A lone tyrosine stands out among the lysines, alanines and other residues of a mostly helical site on small ribosomal subunit protein bS20 from the Microgenomates group. An antibody Fv was varied against this site, and each mutant was compared with the best design so far, called the incumbent. All structures and binding effects described here were computed, and none were measured.

Target: MRQDQKRTDRNKRVQDSYKQAVKITAAKPTKQSIAKTYSAIDTAAKKHVIHKNKAARLKKQVARHAQS

Starting antibody: VH: EVQLVESGGGLVKPGGSLKLSCAASGFTISSYLMSWVRQTPEKRLEWVAMIRVKNGEKYYPDSVKGRFTISRDNAKNTLYLQMSSLRSEDTAMYYCARGGTYRGFDYWGQGTLVTVSA VL: DIQMTQSPASQSASLGESVTITCLASQTVLDFLAWYQQKPGKSPQLLIYAAKNLADGVPSRFSGSGSGTKFSFKISSLQAEDFVSYYCQQGFSNSLTFGGGTKLEIK

Residues are numbered sequentially along each chain. Antibody residues are marked heavy or light, and the rest belong to the target. In the starting model, the light chain covered target Lys31, Ile34, Ala35 and the tyrosine, Tyr38. The heavy chain met the end of the target sequence, from Ala63 to Ser68.

## Mutant 1: heavy 101 and light 30

Heavy threonine 101 to tyrosine was paired with light leucine 30 to tyrosine. The threonine, in CDR-H3, had hydrogen-bonded to target Gln67, and the leucine, in CDR-L1, had rested against Ile34, Ala35 and Tyr38. Engineered into the starting design, the pair greatly loosened predicted binding. No reliable pose emerged, and either ring might have been too bulky.

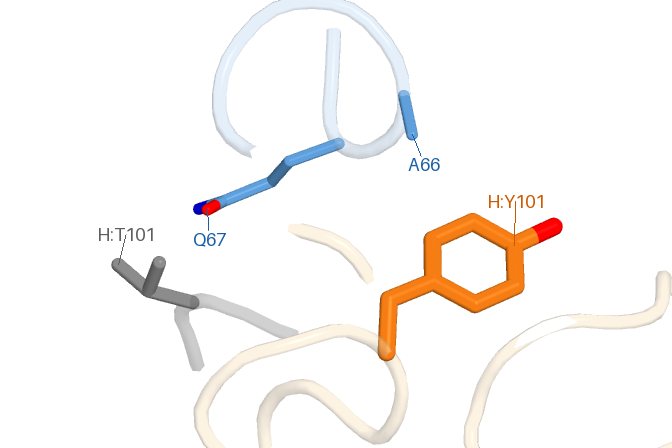
Heavy threonine 101 to tyrosine near target Ala66 and Gln67, laid onto the earlier pose, with the old side chain gray, the new one orange and target residues blue. The close-ups each come from a single predicted structure, whose polar contacts are dashed; a bond that most other predictions lack is treated as absent in the text.

## Mutant 2: heavy 102

The replacement was heavy tyrosine 102 to tryptophan, at a CDR-H3 position that had leaned on target Ala63. Following it, the modelled complex was far more stable, and this mutant became the incumbent. The tryptophan kept Ala63, reached Lys60 and Gln67, and hydrogen-bonded to Tyr38. Its broader ring and indole NH probably let it bridge the two helical stretches of the site.

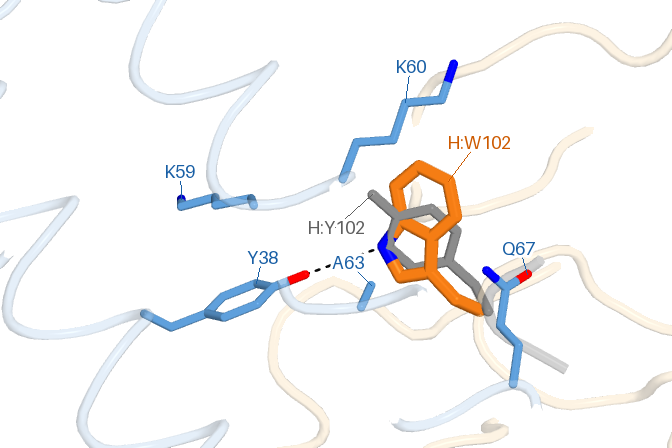
Heavy tyrosine 102 to tryptophan, with target Tyr38, Lys60, Ala63 and Gln67.

## Mutant 3: heavy 102 and light 30

Heavy tryptophan 102 to tyrosine came with light leucine 30 to tyrosine, altering two residues that touched target Tyr38. The predicted binding call was a large loss. The pose shifted, heavy Tyr102 kept only Ala63, light Tyr30 missed Ile34, and light Asp31 lost its hydrogen bond to Tyr38. Giving up the tryptophan probably explained much of this, leaving the light replacement's share uncertain.

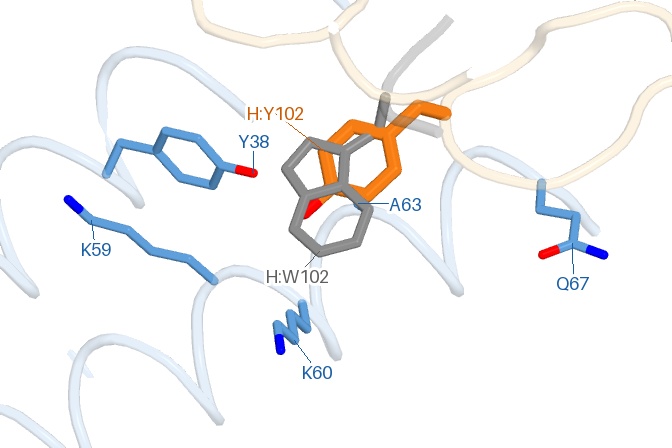
Heavy tryptophan 102 to tyrosine, with target Tyr38, Lys60, Ala63 and Gln67.

## Mutant 4: light 92

The thing to know about light phenylalanine 92 to valine, at a CDR-L3 position that had lain against target Lys31, is that it sharply weakened the predicted interaction. The complex could not be modelled with confidence. Valine is short and branches beside the backbone, so it may have failed to reach the lysine's hydrocarbon stem.

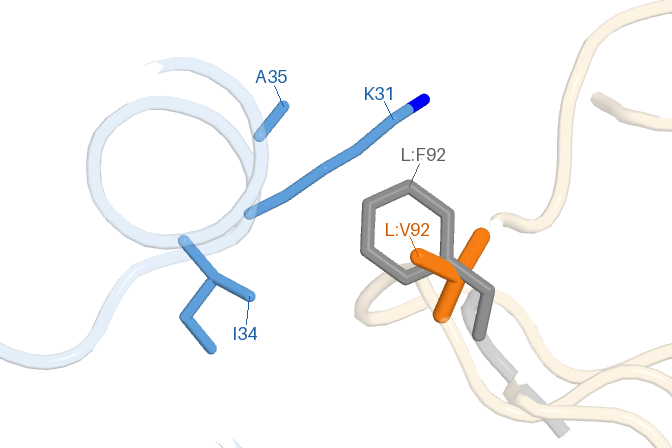
Light phenylalanine 92 to valine, with target Lys31, Ile34 and Ala35.

## Mutant 5: heavy 101 and light 92

Heavy threonine 101 to lysine accompanied light phenylalanine 92 to leucine. By now the threonine only grazed target Ala66 and Gln67, while the phenylalanine contacted Lys31. Built into the incumbent, the two tightened predicted binding, and both were carried forward.

Light Leu92 touched Ile34 as well as Lys31, suggesting that a flexible aliphatic side chain fitted this patch well. Light Gln27 gained a hydrogen bond to Lys31, and heavy Arg103 bonded to the Ala66 backbone, although heavy Trp102 left Gln67. Heavy Lys101 merely brushed Gln67. This mutant alone could not divide the credit.

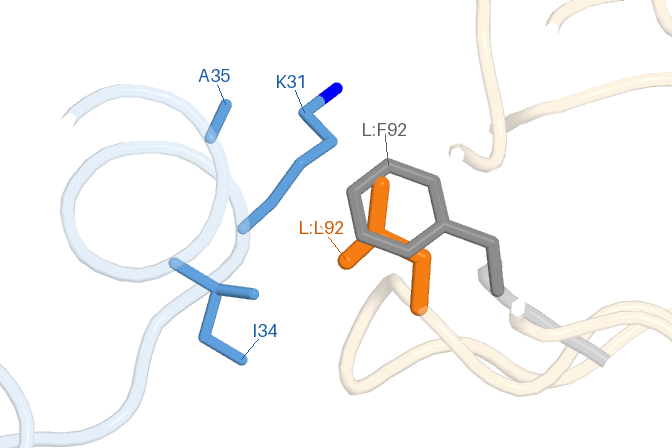
Light phenylalanine 92 to leucine, with target Lys31, Ile34 and Ala35.

## Mutant 6: heavy 32 and 100

Heavy tyrosine 32 to tryptophan was combined with heavy glycine 100 to alanine. The CDR-H1 tyrosine had no steady target contact, and the CDR-H3 glycine skimmed Gln67. With these replacements, the modelled complex was much less stable. Both new residues just reached Gln67, and hydrogen bonds appeared elsewhere, so the contacts did not explain the loss.

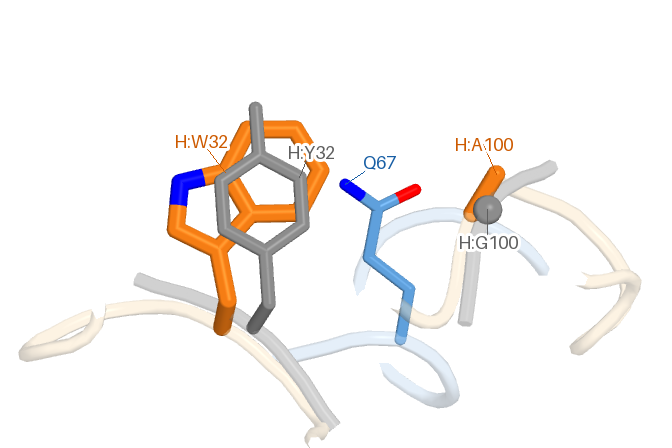
Heavy glycine 100 to alanine and heavy tyrosine 32 to tryptophan, with target Gln67.

## Mutant 7: heavy 100 and light 32

Heavy glycine 100 to histidine, beside target Gln67, was joined by light phenylalanine 32 to leucine, where the CDR-L1 ring had covered Ile34, Tyr38 and Ala63. The computed verdict on binding was a heavy loss, with no dependable pose. Leucine may have underfilled the ring's place, or histidine may have crowded the heavy loop.

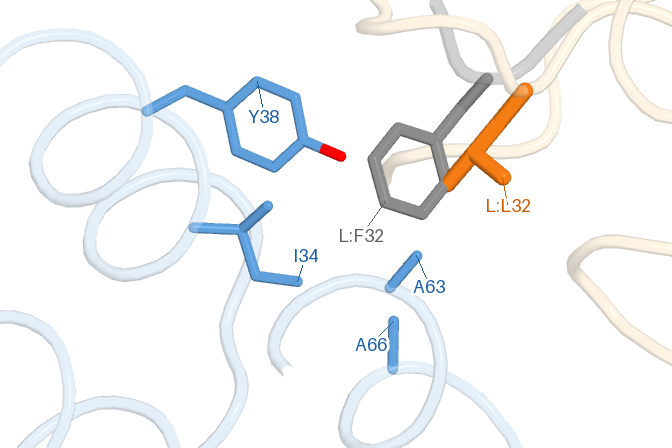
Light phenylalanine 32 to leucine, with target Ile34, Tyr38, Ala63 and Ala66.

## Mutant 8: heavy 52 and light 94

The replacements were heavy arginine 52 to tyrosine and light asparagine 94 to glycine. The CDR-H2 arginine had lain against target Ser68 and hydrogen-bonded to its backbone, while the CDR-L3 asparagine grazed Pro29. Together they weakened the predicted interaction. The tyrosine touched Gln67 and Ser68 without that bond, and the glycine made no lasting contact. Exposed backbone oxygens plausibly suited arginine's hydrogen-bond donors better than a ring.

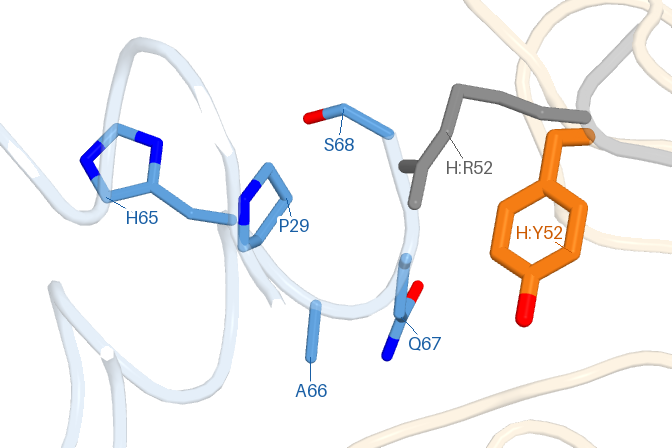
Heavy arginine 52 to tyrosine, with target Ala66, Gln67 and Ser68.

## Mutant 9: heavy 52 and light 93

Heavy arginine 52 to tryptophan again replaced the partner of target Ser68, and light serine 93 to tryptophan enlarged a residue that had only brushed Lys31. Introduced into the incumbent, they loosened predicted binding severely. Light Trp93 reached Lys31, Ile34 and Ala66, but the pose moved. Heavy Trp52 touched Ser68 without bonding to it, and heavy Trp102 lost its bond to Tyr38. The added bulk apparently won new contacts by displacing better ones.

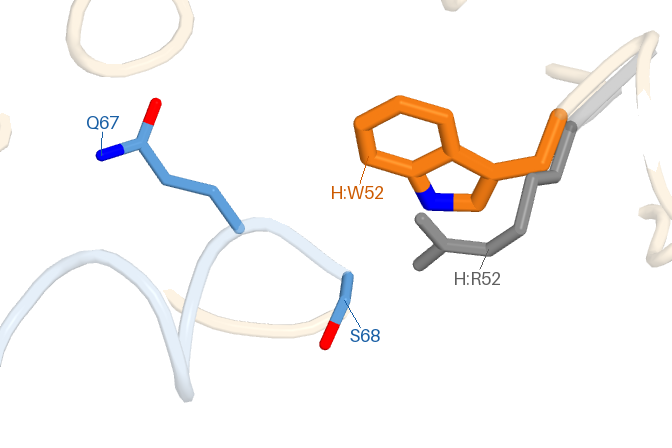
Heavy arginine 52 to tryptophan near target Gln67 and Ser68, with the old antibody laid onto the new pose.

## Mutant 10: heavy 100 and light 92

Heavy glycine 100 to alanine, next to target Gln67, was tried with light leucine 92 to threonine, at the contact with Lys31 and Ile34. Afterward the complex was predicted to be far less stable, and its arrangement was uncertain. Threonine shares valine's short, branched shape and adds polarity, a likely mismatch for this patch, though the alanine could also have been responsible.

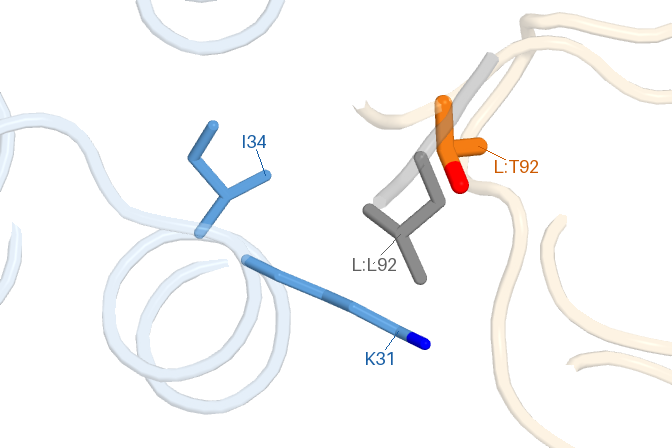
Light leucine 92 to threonine, with target Lys31 and Ile34.

## Mutant 11: light 30 and 31

Light leucine 30 to isoleucine went with light aspartate 31 to glutamate. The leucine had nestled against target Ile34, Ala35 and Tyr38, and the aspartate had hydrogen-bonded to Tyr38. The predicted binding call was a steep loss, without a trustworthy pose. Both replacements preserved chemical character, which suggested that branching or length mattered at one or both positions.

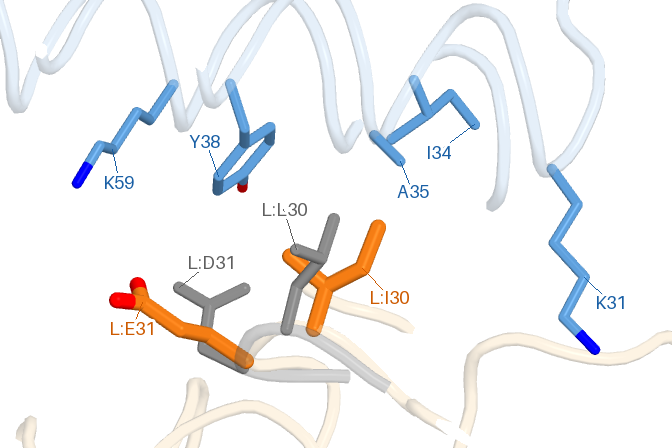
Light leucine 30 to isoleucine and light aspartate 31 to glutamate, with target Ile34, Ala35 and Tyr38.

## Mutant 12: heavy 100 and 103

Heavy glycine 100 to leucine and heavy arginine 103 to tryptophan both enlarged CDR-H3. The glycine had skimmed target Gln67, and the arginine had pressed against Ala66 and hydrogen-bonded to its backbone. The pair greatly weakened the predicted interaction. No convincing pose was found, so crowding and loss of the arginine's bond both remained possible causes.

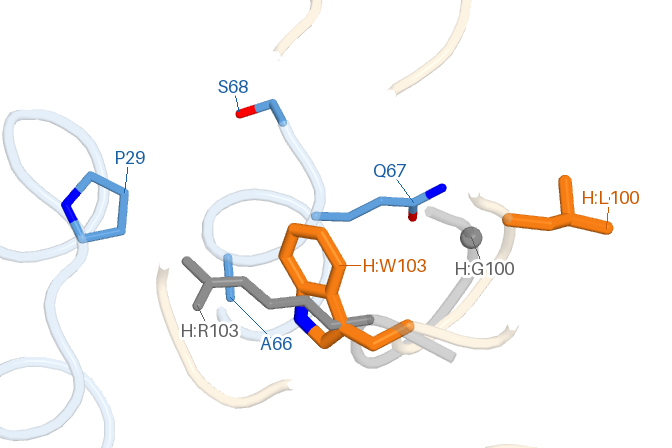
Heavy arginine 103 to tryptophan and heavy glycine 100 to leucine, with target Ala66, Gln67 and Ser68.

## Mutant 13: heavy 103

Heavy arginine 103 to tyrosine changed only the residue bonded to target Ala66. Engineered into the incumbent, it loosened predicted binding drastically and left the pose unresolved. The arginine therefore mattered by itself, probably because its long, flexible side chain reached a backbone oxygen that a rigid ring could not.

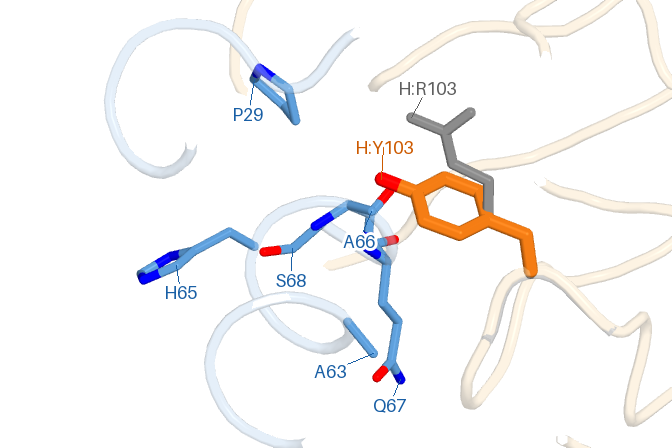
Heavy arginine 103 to tyrosine near target Ala66, Gln67 and Ser68, laid onto the earlier pose.

## Mutant 14: heavy 100 and light 92

Heavy glycine 100 to proline, beside target Gln67, was paired with light leucine 92 to phenylalanine, against Lys31 and Ile34. Following these replacements, the modelled complex was much less stable. The backbones of heavy Pro100 and Trp102 bonded to Gln67, but light Phe92 missed Ile34, light Gln27 released Lys31, and heavy Arg103 no longer lay against Ala66. The new bonds evidently did not make up for the poorer fit.

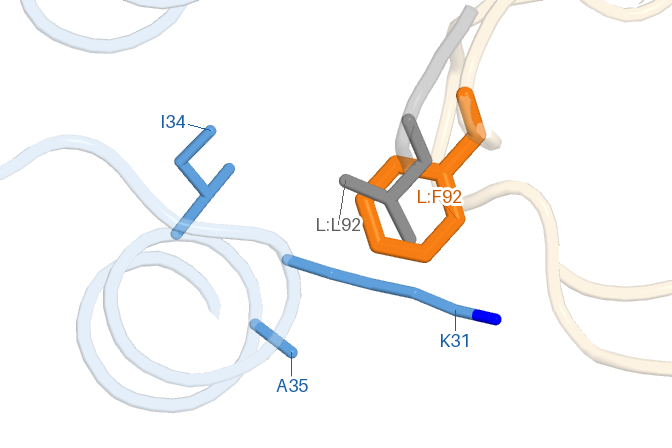
Light leucine 92 to phenylalanine, with target Lys31, Ile34 and Ala35.

## Mutant 15: heavy 53 and light 94

Heavy valine 53 to proline came with light asparagine 94 to aspartate. The CDR-H2 valine had no steady target contact, and the asparagine just touched Pro29. The computed binding call was a gain, and this mutant became the incumbent.

Heavy Pro53 settled against target Gln67 and Ser68, and neighbouring heavy Arg52 gained a hydrogen bond to the Ala66 backbone. Proline may have stiffened the loop in a useful shape. Light Asp94 made no persistent contact, although its negative charge might have suited this basic target. Neither replacement was tested alone.

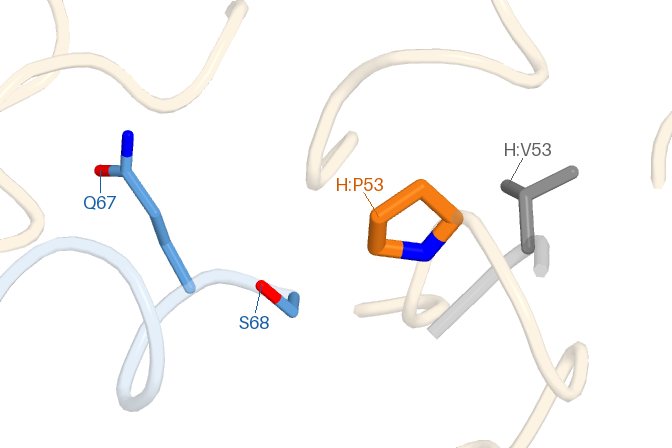
Heavy valine 53 to proline, with target Gln67 and Ser68.

## Mutant 16: heavy 101

Heavy lysine 101 to threonine restored the starting residue where the lysine had sat near the like charge of target Lys60. It markedly weakened the predicted interaction, despite removing a possible repulsion. The threonine only grazed Ala66 and Gln67, and heavy Pro53 lost Gln67. Lysine may have helped position the loops, but its own contacts did not explain its value.

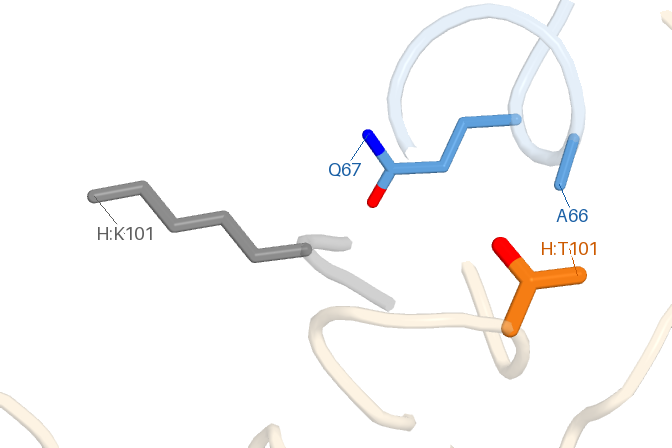
Heavy lysine 101 to threonine near target Ala66 and Gln67, with the old antibody laid onto the new pose.

## Mutant 17: heavy 100

Heavy glycine 100 to arginine added a long, charged side chain where there had been only a glancing contact with target Gln67. Placed in the incumbent, it greatly loosened predicted binding, and no reliable pose remained. Every mutant that replaced this glycine had fared much worse, though only this one isolated the position. The loop probably needed glycine's small size or backbone freedom.

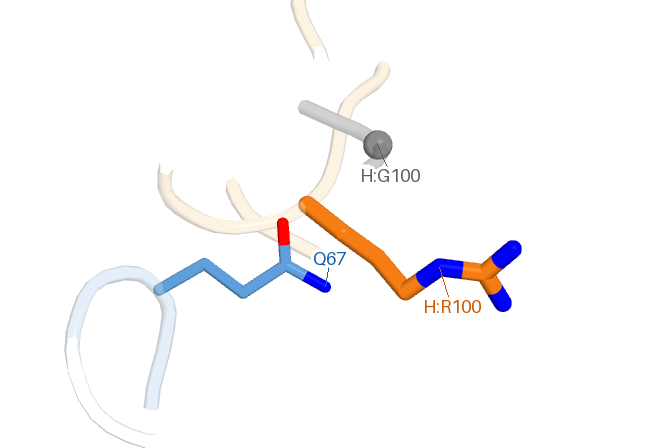
Heavy glycine 100 to arginine near target Gln67, laid onto the earlier pose.

## What the target wants

The best design was mutant 15, with a confidently modelled interface and far better predicted binding than the start. It carried heavy Pro53, Lys101 and Trp102, and light Leu92 and Asp94.

Final antibody: VH: EVQLVESGGGLVKPGGSLKLSCAASGFTISSYLMSWVRQTPEKRLEWVAMIRPKNGEKYYPDSVKGRFTISRDNAKNTLYLQMSSLRSEDTAMYYCARGGKWRGFDYWGQGTLVTVSA VL: DIQMTQSPASQSASLGESVTITCLASQTVLDFLAWYQQKPGKSPQLLIYAAKNLADGVPSRFSGSGSGTKFSFKISSLQAEDFVSYYCQQGLSDSLTFGGGTKLEIK

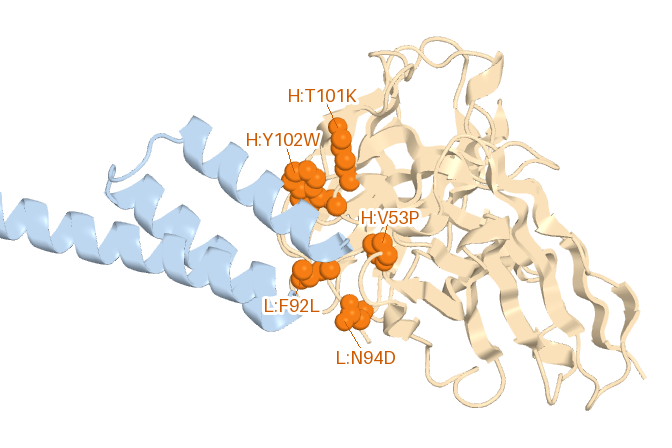
The whole final complex, with the target pale blue, the antibody pale orange and the side chains that differ from the start as orange spheres.

The predictions favored surrounding target Tyr38 with hydrophobic surface and hydrogen-bond partners. Tryptophan at heavy 102, which also covered Lys60 and Ala63, was the clearest single gain. Light Leu30, Asp31 and Phe32 completed this cluster and appeared worth keeping, though they were changed only in pairs of replacements. Target Lys31 and Ile34 suited leucine at light 92, with light Gln27 bonding to the lysine.

At the end of the target, the models favored arginines at heavy 52 and 103 to bond with the Ala66 backbone, and the best design set heavy Pro53 against Gln67 and Ser68. Within CDR-H3, they preferred glycine at heavy 100 and lysine over threonine at heavy 101.

The predictions argued against adding any side chain at heavy 100, exchanging either arginine for an aromatic ring, placing a short branched residue at light 92, or adding bulk that pulled heavy Trp102 out of its bond with target Tyr38.